# Mutations of a minibinder against PurS

The binder covered a largely nonpolar surface of the phosphoribosylformylglycinamidine synthase subunit PurS (Terrabacteria group), formed by one face of a helix, neighbouring loops and adjacent strands. All structures and binding effects described here were computed, and only experiments could confirm them.

Target sequence: MATVRIIITLKPGILDAAGQAVRQGLHALGYEQAGEVRVGRYVEITVPDGLPPEGIHQMCERFLANPLIEQWRFEGLDASSMAASRPRARRPRPEGRPSGRNTDQRGLH

Starting binder sequence: SEIEEYNRMSRKILEAFDAAKRDPSRRNAEELLRAIEEVARRFPGPGDRQQREYFSFAVKIIFKQ

The two are predicted to dock like this:
């Protein structure tokens, strides 16, 4: 099992109204150095070793995010699927592992 | 496009927020909440609660009852 760490944020160009409310709240508390604020969500999910990155993308697209307005990136589903298909037995012994380092997705433009 | 519609509706939230800042009243607070809920109805998603929560807390901080 591997724990995948997922960050979900609004796509570039999408107005983050909650971020503006946060910024104004911070200014009211005296933190006027706060510039643009973008808020997002963090999700940790445990998955079987060797799950391909496309599995995470589908979870985000179908449930964890609204793909019209949000993008995501993730880590922890690491390059072991390329490297673990290596005989290093990274996985519990009959199998190995992980995907590349790319843990993001850009939704559409 | 739908992105343009989302941005238009989000600007309406910010306009209602600015109006409530200028004139803190129950009516203006209710109009702000209505604008937030309209976005959630049109573009439902997992972030809807977070948006409501941040606006709720920002109102408490900025408007100081």

The binder had three helices and met the target mainly through the first and third. Every mutation was made in the binder, on the best design so far, called the current lead.

## Mutant 1

The predicted effect of Ile3 to Ala, Gln51 to Met and Tyr54 to Leu was much weaker binding. In helix 1, Ala3 scarcely reached target Ile14, which Ile3 had covered. In helix 3, Met51 only grazed target Ala17 and Ala18, whereas Gln51 had rested against Ala18. Leu54 kept the tyrosine's contacts with target Val22 and Val39 and added Ala18. Binder Arg11 and Phe43 also lost contact, suggesting a general loosening. The starting design remained the current lead.

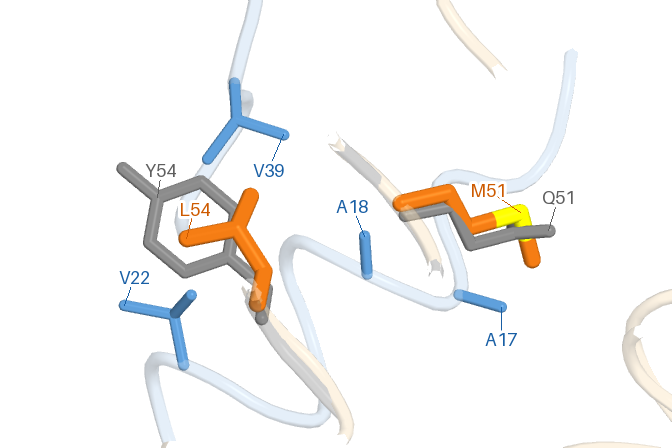
Tyr54 to Leu and Gln51 to Met (old side chains gray, new orange) beside target Ala17, Ala18, Val22 and Val39 (blue). These views use one predicted model apiece and draw its polar contacts as dashes; the text counts only contacts that most of the models share.

## Mutant 2

Gln51 to Met alone was predicted to leave the binder less able to bind the target. The methionine again made only marginal contact with target Ala18, so its greater hydrophobicity probably went unused on this background. It was not kept.

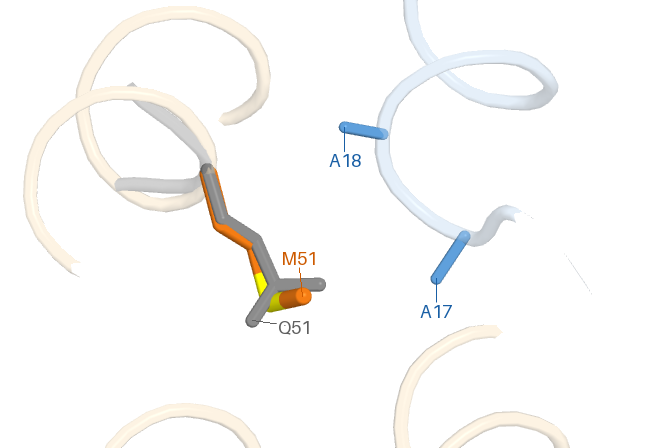
Gln51 to Met beside target Ala17 and Ala18.

## Mutant 3

Following Ile13 to Val and Tyr54 to Leu, modelled binding was reduced. Val13, in helix 1, lay more closely against target Ala17 than the isoleucine had, and Leu54 again added target Ala18 to Val22 and Val39. These gains did not explain the decline, and the pair was dropped.

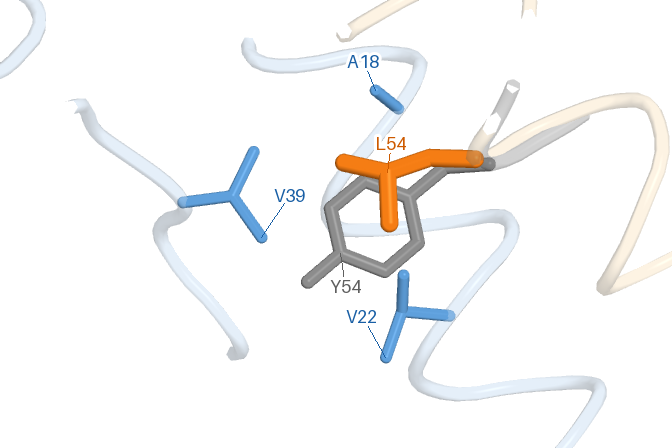
Tyr54 to Leu beside target Ala18, Val22 and Val39.

## Mutant 4

For Ser10 to Ala with Tyr54 to Leu, predicted binding deteriorated relative to the current lead. Ala10 preserved the serine's contact with target Leu15, Leu54 behaved as before, and binder Ile13 gained target Ala17. Losing a hydroxyl or the broad aromatic ring may have mattered, but the contacts did not show which. Neither mutation was kept.

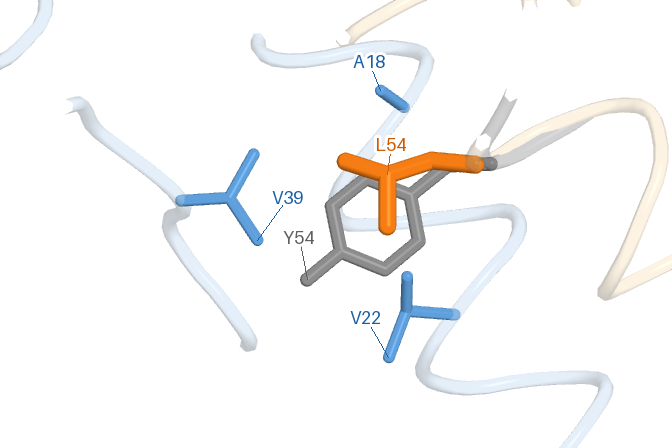
Tyr54 to Leu with target Ala18, Val22 and Val39.

## Mutant 5

With Arg11 to Phe and Leu14 to Val, the binder's computed hold on the target was weaker. Phe11 still met target Leu15. However, binder Leu14 had spanned target Leu15, Ala17 and Gln20, and the shorter valine reached only Ala17. That lost coverage plausibly outweighed new contacts from binder Ile3 and Ile13, and the mutant was discarded.

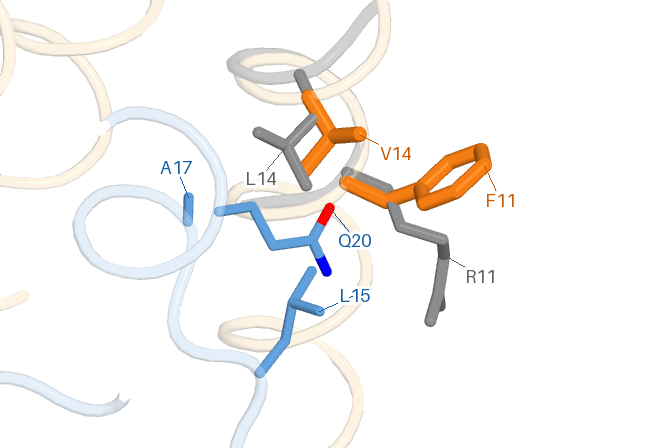
Leu14 to Val and Arg11 to Phe beside target Leu15, Ala17 and Gln20.

## Mutant 6

The predicted effect of Asp48 to Ser was stronger binding. Neither side chain at this helix 3 position touched the target steadily. Nearby, binder Phe43 gained target Ile69 and binder Pro46 traded target Ala65 for Arg41, while binder Glu2 and Phe55 lost target Leu68 and Ala18, respectively. The benefit was presumably indirect, perhaps through a resettling of the start of helix 3. This mutant became the current lead.

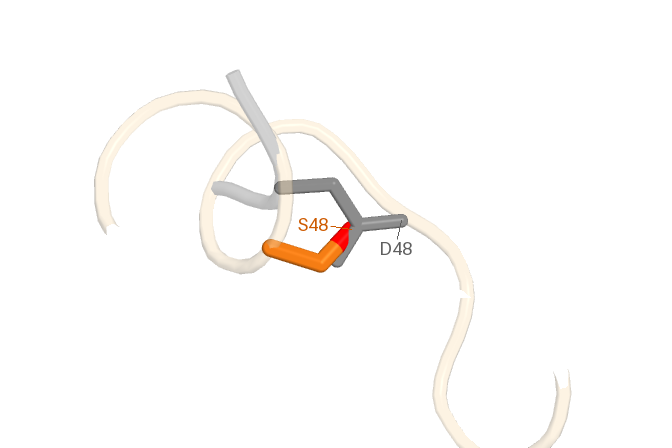
Asp48 to Ser, with no target residue close enough to draw.

## Mutant 7

Asn7 to Tyr, Phe17 to Leu and Gln65 to Leu were predicted to leave the binder far less able to bind. The complex could not be modelled reliably. In the current lead, binder Asn7 had hydrogen-bonded to the backbone of target Gly13 and Leu15, Phe17 had covered target Ala21 and Gln24, and Gln65 had met target Ala28. A bulky tyrosine probably could not reproduce the amide's bonds, though any of these mutations might have contributed. None was kept.

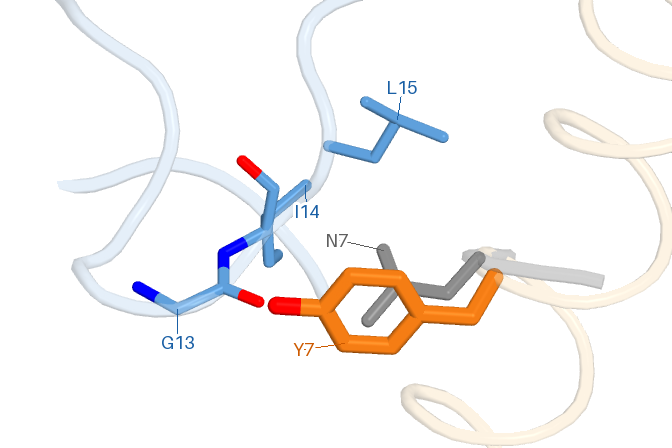
Asn7 to Tyr, overlaid on the earlier pose, beside target Gly13, Ile14 and Leu15.

## Mutant 8

Following Pro44 to His and Ile61 to Gln, predicted binding was sharply reduced, and the binder's placement became uncertain. The backbone of binder Pro44, in a loop, had hydrogen-bonded to target Asn66, while Ile61 had lain against target Gly25 and Leu29. Loosening the loop or putting an amide on that nonpolar patch could each have been costly. The current lead stood.

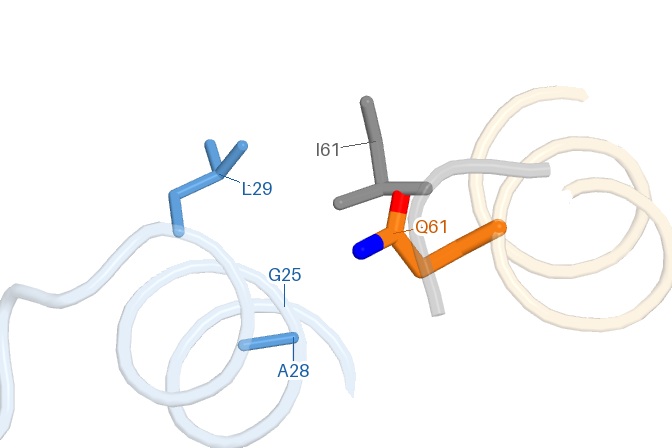
Ile61 to Gln, overlaid on the earlier pose, beside target Gly25, Ala28 and Leu29.

## Mutant 9

For Ala29 to Ser, Gln51 to Met and Tyr54 to Leu, computed binding improved over the current lead. Position 29, in helix 2, stayed clear of the target. Met51 now maintained the glutamine's contact with target Ala18, Leu54 matched the tyrosine's contacts with target Ala18, Val22 and Val39, and binder Glu2 regained target Leu68. Met51 and Leu54 had previously appeared only in poorer mutants, so Ser48 or Ser29 may have helped them fit. All three mutations were carried forward.

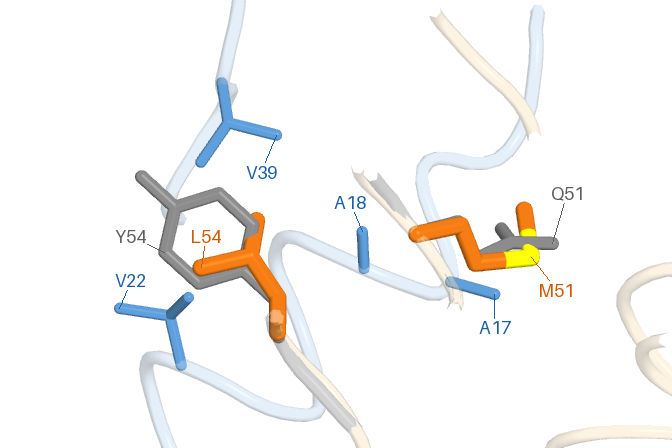
Tyr54 to Leu and Gln51 to Met beside target Ala17, Ala18, Val22 and Val39.

## Mutant 10

With Tyr6 to Arg, Phe43 to Met and Gln50 to Asn, the predicted hold on the target was much weaker. No dependable binding arrangement emerged. Binder Tyr6 had contacted target Leu10, Ile14 and Ile69, and binder Phe43 had covered target Leu68 and Ile69, so both rings had served one hydrophobic patch, where a charge would probably fit poorly. Asn50 may also have been too short for the glutamine's hydrogen bond to the backbone of target Gly40. The mutant was dropped.

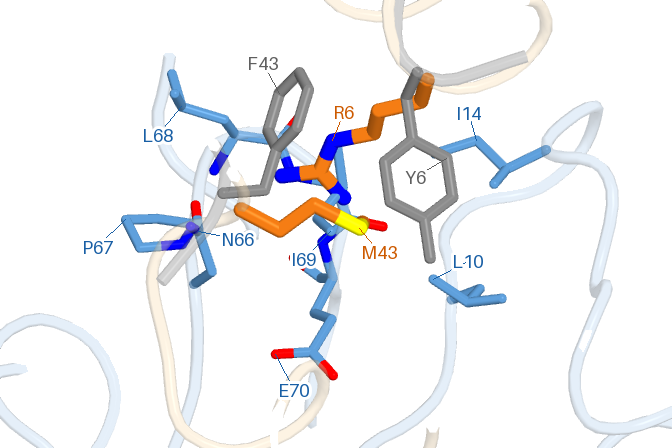
Tyr6 to Arg and Phe43 to Met, overlaid on the earlier pose, near target Leu10, Ile14, Leu68 and Ile69.

## Mutant 11

The computed effect of Tyr6 to Met, Phe17 to Arg and Pro46 to Leu was much weaker binding. The binder again could not be placed with confidence. The mutations removed the rings covering the target's Ile14 and Ile69 patch and its Ala21 and Gln24, along with a proline set against target Arg41 and Leu64. Flexible replacements may have fitted these surfaces less well, and none was kept.

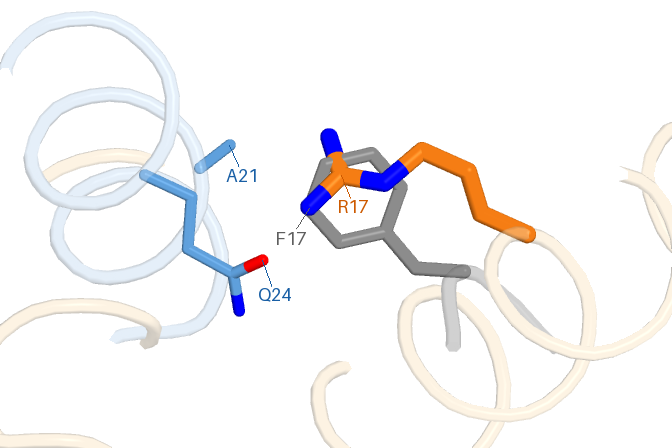
Phe17 to Arg, overlaid on the earlier pose, beside target Ala21 and Gln24.

## Mutant 12

Glu30 to Arg was predicted to leave the binder about as able to bind as before. Neither residue at this helix 2 position made lasting contact with the target, which probably explained why the charge reversal was tolerated. The current lead was retained.

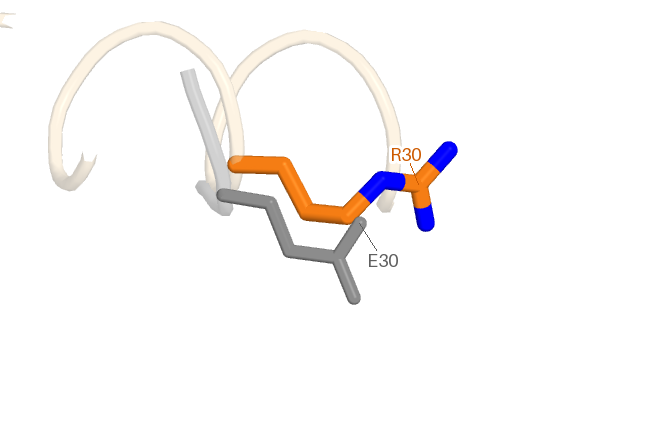
Glu30 to Arg, with no target residue close enough to draw.

## Mutant 13

Following Arg11 to Phe, Phe55 to Tyr and Ile62 to Val, modelled binding was greatly reduced. Phe11 still met target Leu15. Tyr55 kept target Ala17 and Ala21 and added a hydrogen bond to the Ala17 backbone, and binder Met51 also reached Ala17. However, Val62 kept target Gln24 but lost Gly25, and binder Phe17 lost target Ala21. The new bond apparently could not offset poorer packing along the target helix, and the mutant was discarded.

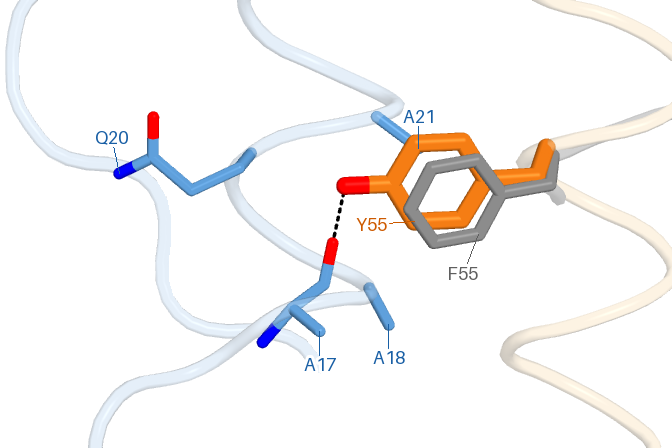
Phe55 to Tyr beside target Ala17, Ala18, Gln20 and Ala21.

## Mutant 14

For Arg11 to Ala with Asp18 to Ile, predicted binding deteriorated markedly. The arginine's long side chain had lain against target Leu15, which alanine hardly reached. Position 18 had no stable target contact either way, but isoleucine there might have disturbed the binder itself. The two effects were not separated, and neither mutation was kept.

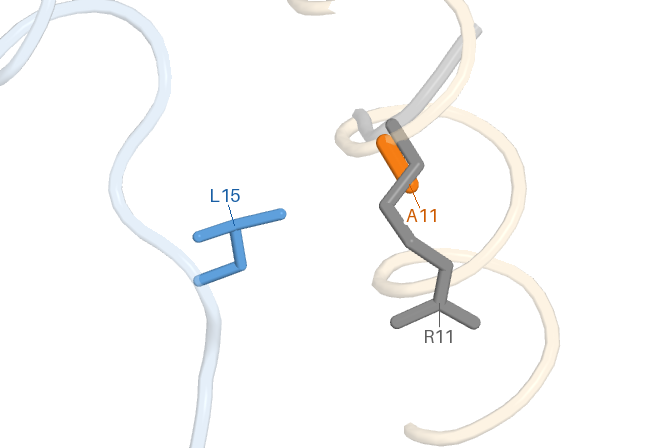
Arg11 to Ala beside target Leu15.

## Mutant 15

With Phe55 to Val and Val59 to Leu, the computed hold on the target was stronger. In helix 3, Val55 kept target Ala21 but gave up Ala17, and position 59 remained out of contact. Binder Ile13 now met target Ala17 and binder Ser10 gained a hydrogen bond to the target's Leu15 backbone, although binder Tyr6 lost target Leu10. Removing the ring may have let helix 1 settle closer, with Leu59 perhaps adjusting the core. The pair was carried forward.

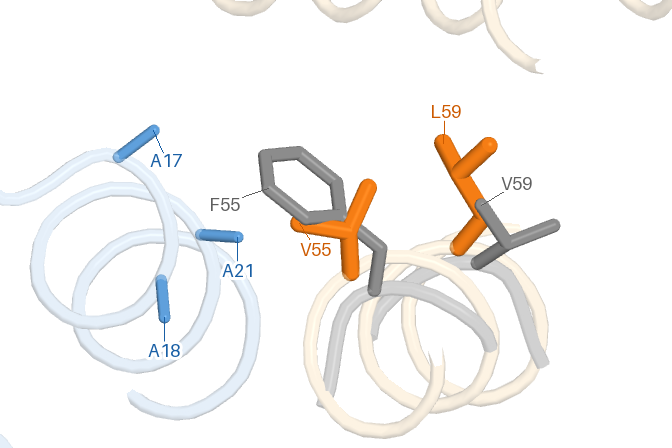
Phe55 to Val and Val59 to Leu near target Ala17, Ala18 and Ala21.

## Mutant 16

The predicted effect of Ser10 to Asp and Lys21 to His was much weaker binding. Asp10 touched target Leu15 and Ala17, and its hydrogen bond went to the backbone of Ala17 instead of Leu15. His21 lost the lysine's hydrogen bond to target Gln24. Binder Asn7 gained packing against target Leu15, while binder Leu14 lost it. Partly burying a carboxylate near target Asp16 may have added to the cost. The current lead stood.

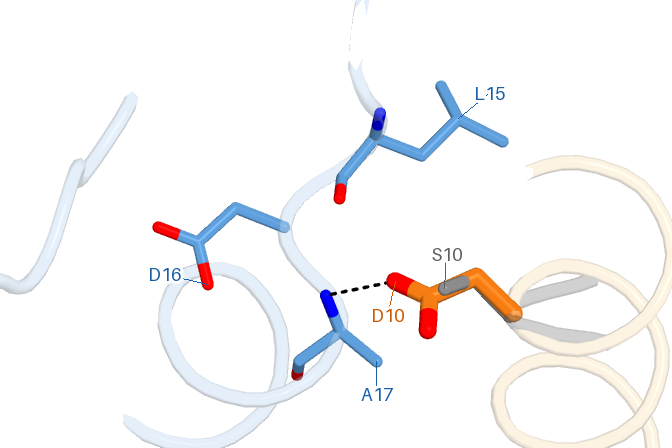
Ser10 to Asp beside target Leu15, Asp16 and Ala17.

## Mutant 17

Glu2 to Ala, Ile3 to Ala and Met9 to Leu were predicted to leave binding essentially unchanged. Ala2 still met target Leu68, Ala3 only brushed target Ile14, and position 9 stayed out of contact. Binder Tyr6 regained target Leu10, perhaps offsetting the loss of the Ser10 hydrogen bond and Arg11 contact with target Leu15. The mutations were not adopted.

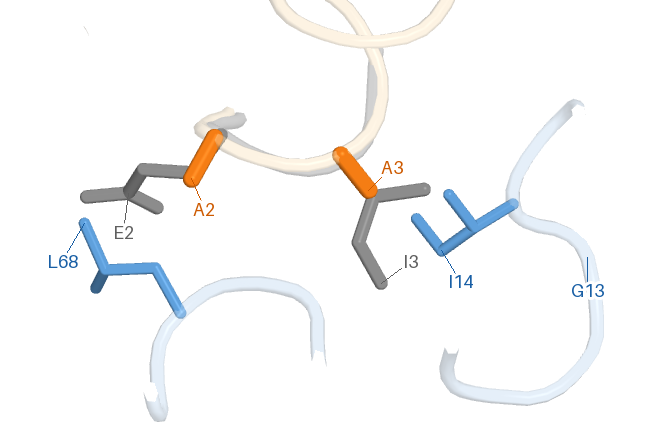
Ile3 to Ala and Glu2 to Ala near target Gly13, Ile14 and Leu68.

## Final design and preferences of the target

Mutant 15 was the best design overall, with a confidently modelled interface and far better predicted binding than the start. It carried Ala29 to Ser, Asp48 to Ser, Gln51 to Met, Tyr54 to Leu, Phe55 to Val and Val59 to Leu.

Final binder sequence: SEIEEYNRMSRKILEAFDAAKRDPSRRNSEELLRAIEEVARRFPGPGSRQMRELVSFALKIIFKQ

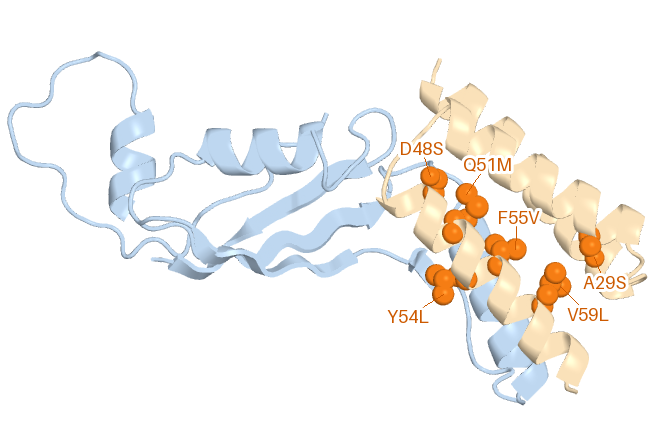
The final complex, with the target pale blue, the binder pale orange and side chains differing from the start as orange spheres.

The predictions favored nonpolar coverage anchored by a few hydrogen bonds, although most positions were tested only in combination. Aromatic binder residues at 6 and 43 covered the target's Ile14, Leu68 and Ile69 patch. Binder Leu14, Phe17, Ile61 and Ile62 lined the target helix, while Met51, Leu54 and Val55 suited its small alanines and valine, but only alongside Ser48, Ser29 and, for Val55, Leu59. Binder Asn7, Ser10 and Gln50 bonded to the target backbone, and Lys21 to target Gln24.

The predictions disfavored combinations that shortened binder Leu14 or Ile62, replaced Arg11 or the loop-region prolines 44 and 46, disrupted the polar anchors, or put charged or polar groups at 6, 17 or 61. Binder positions 2, 3, 9 and 30 appeared more forgiving in the later designs.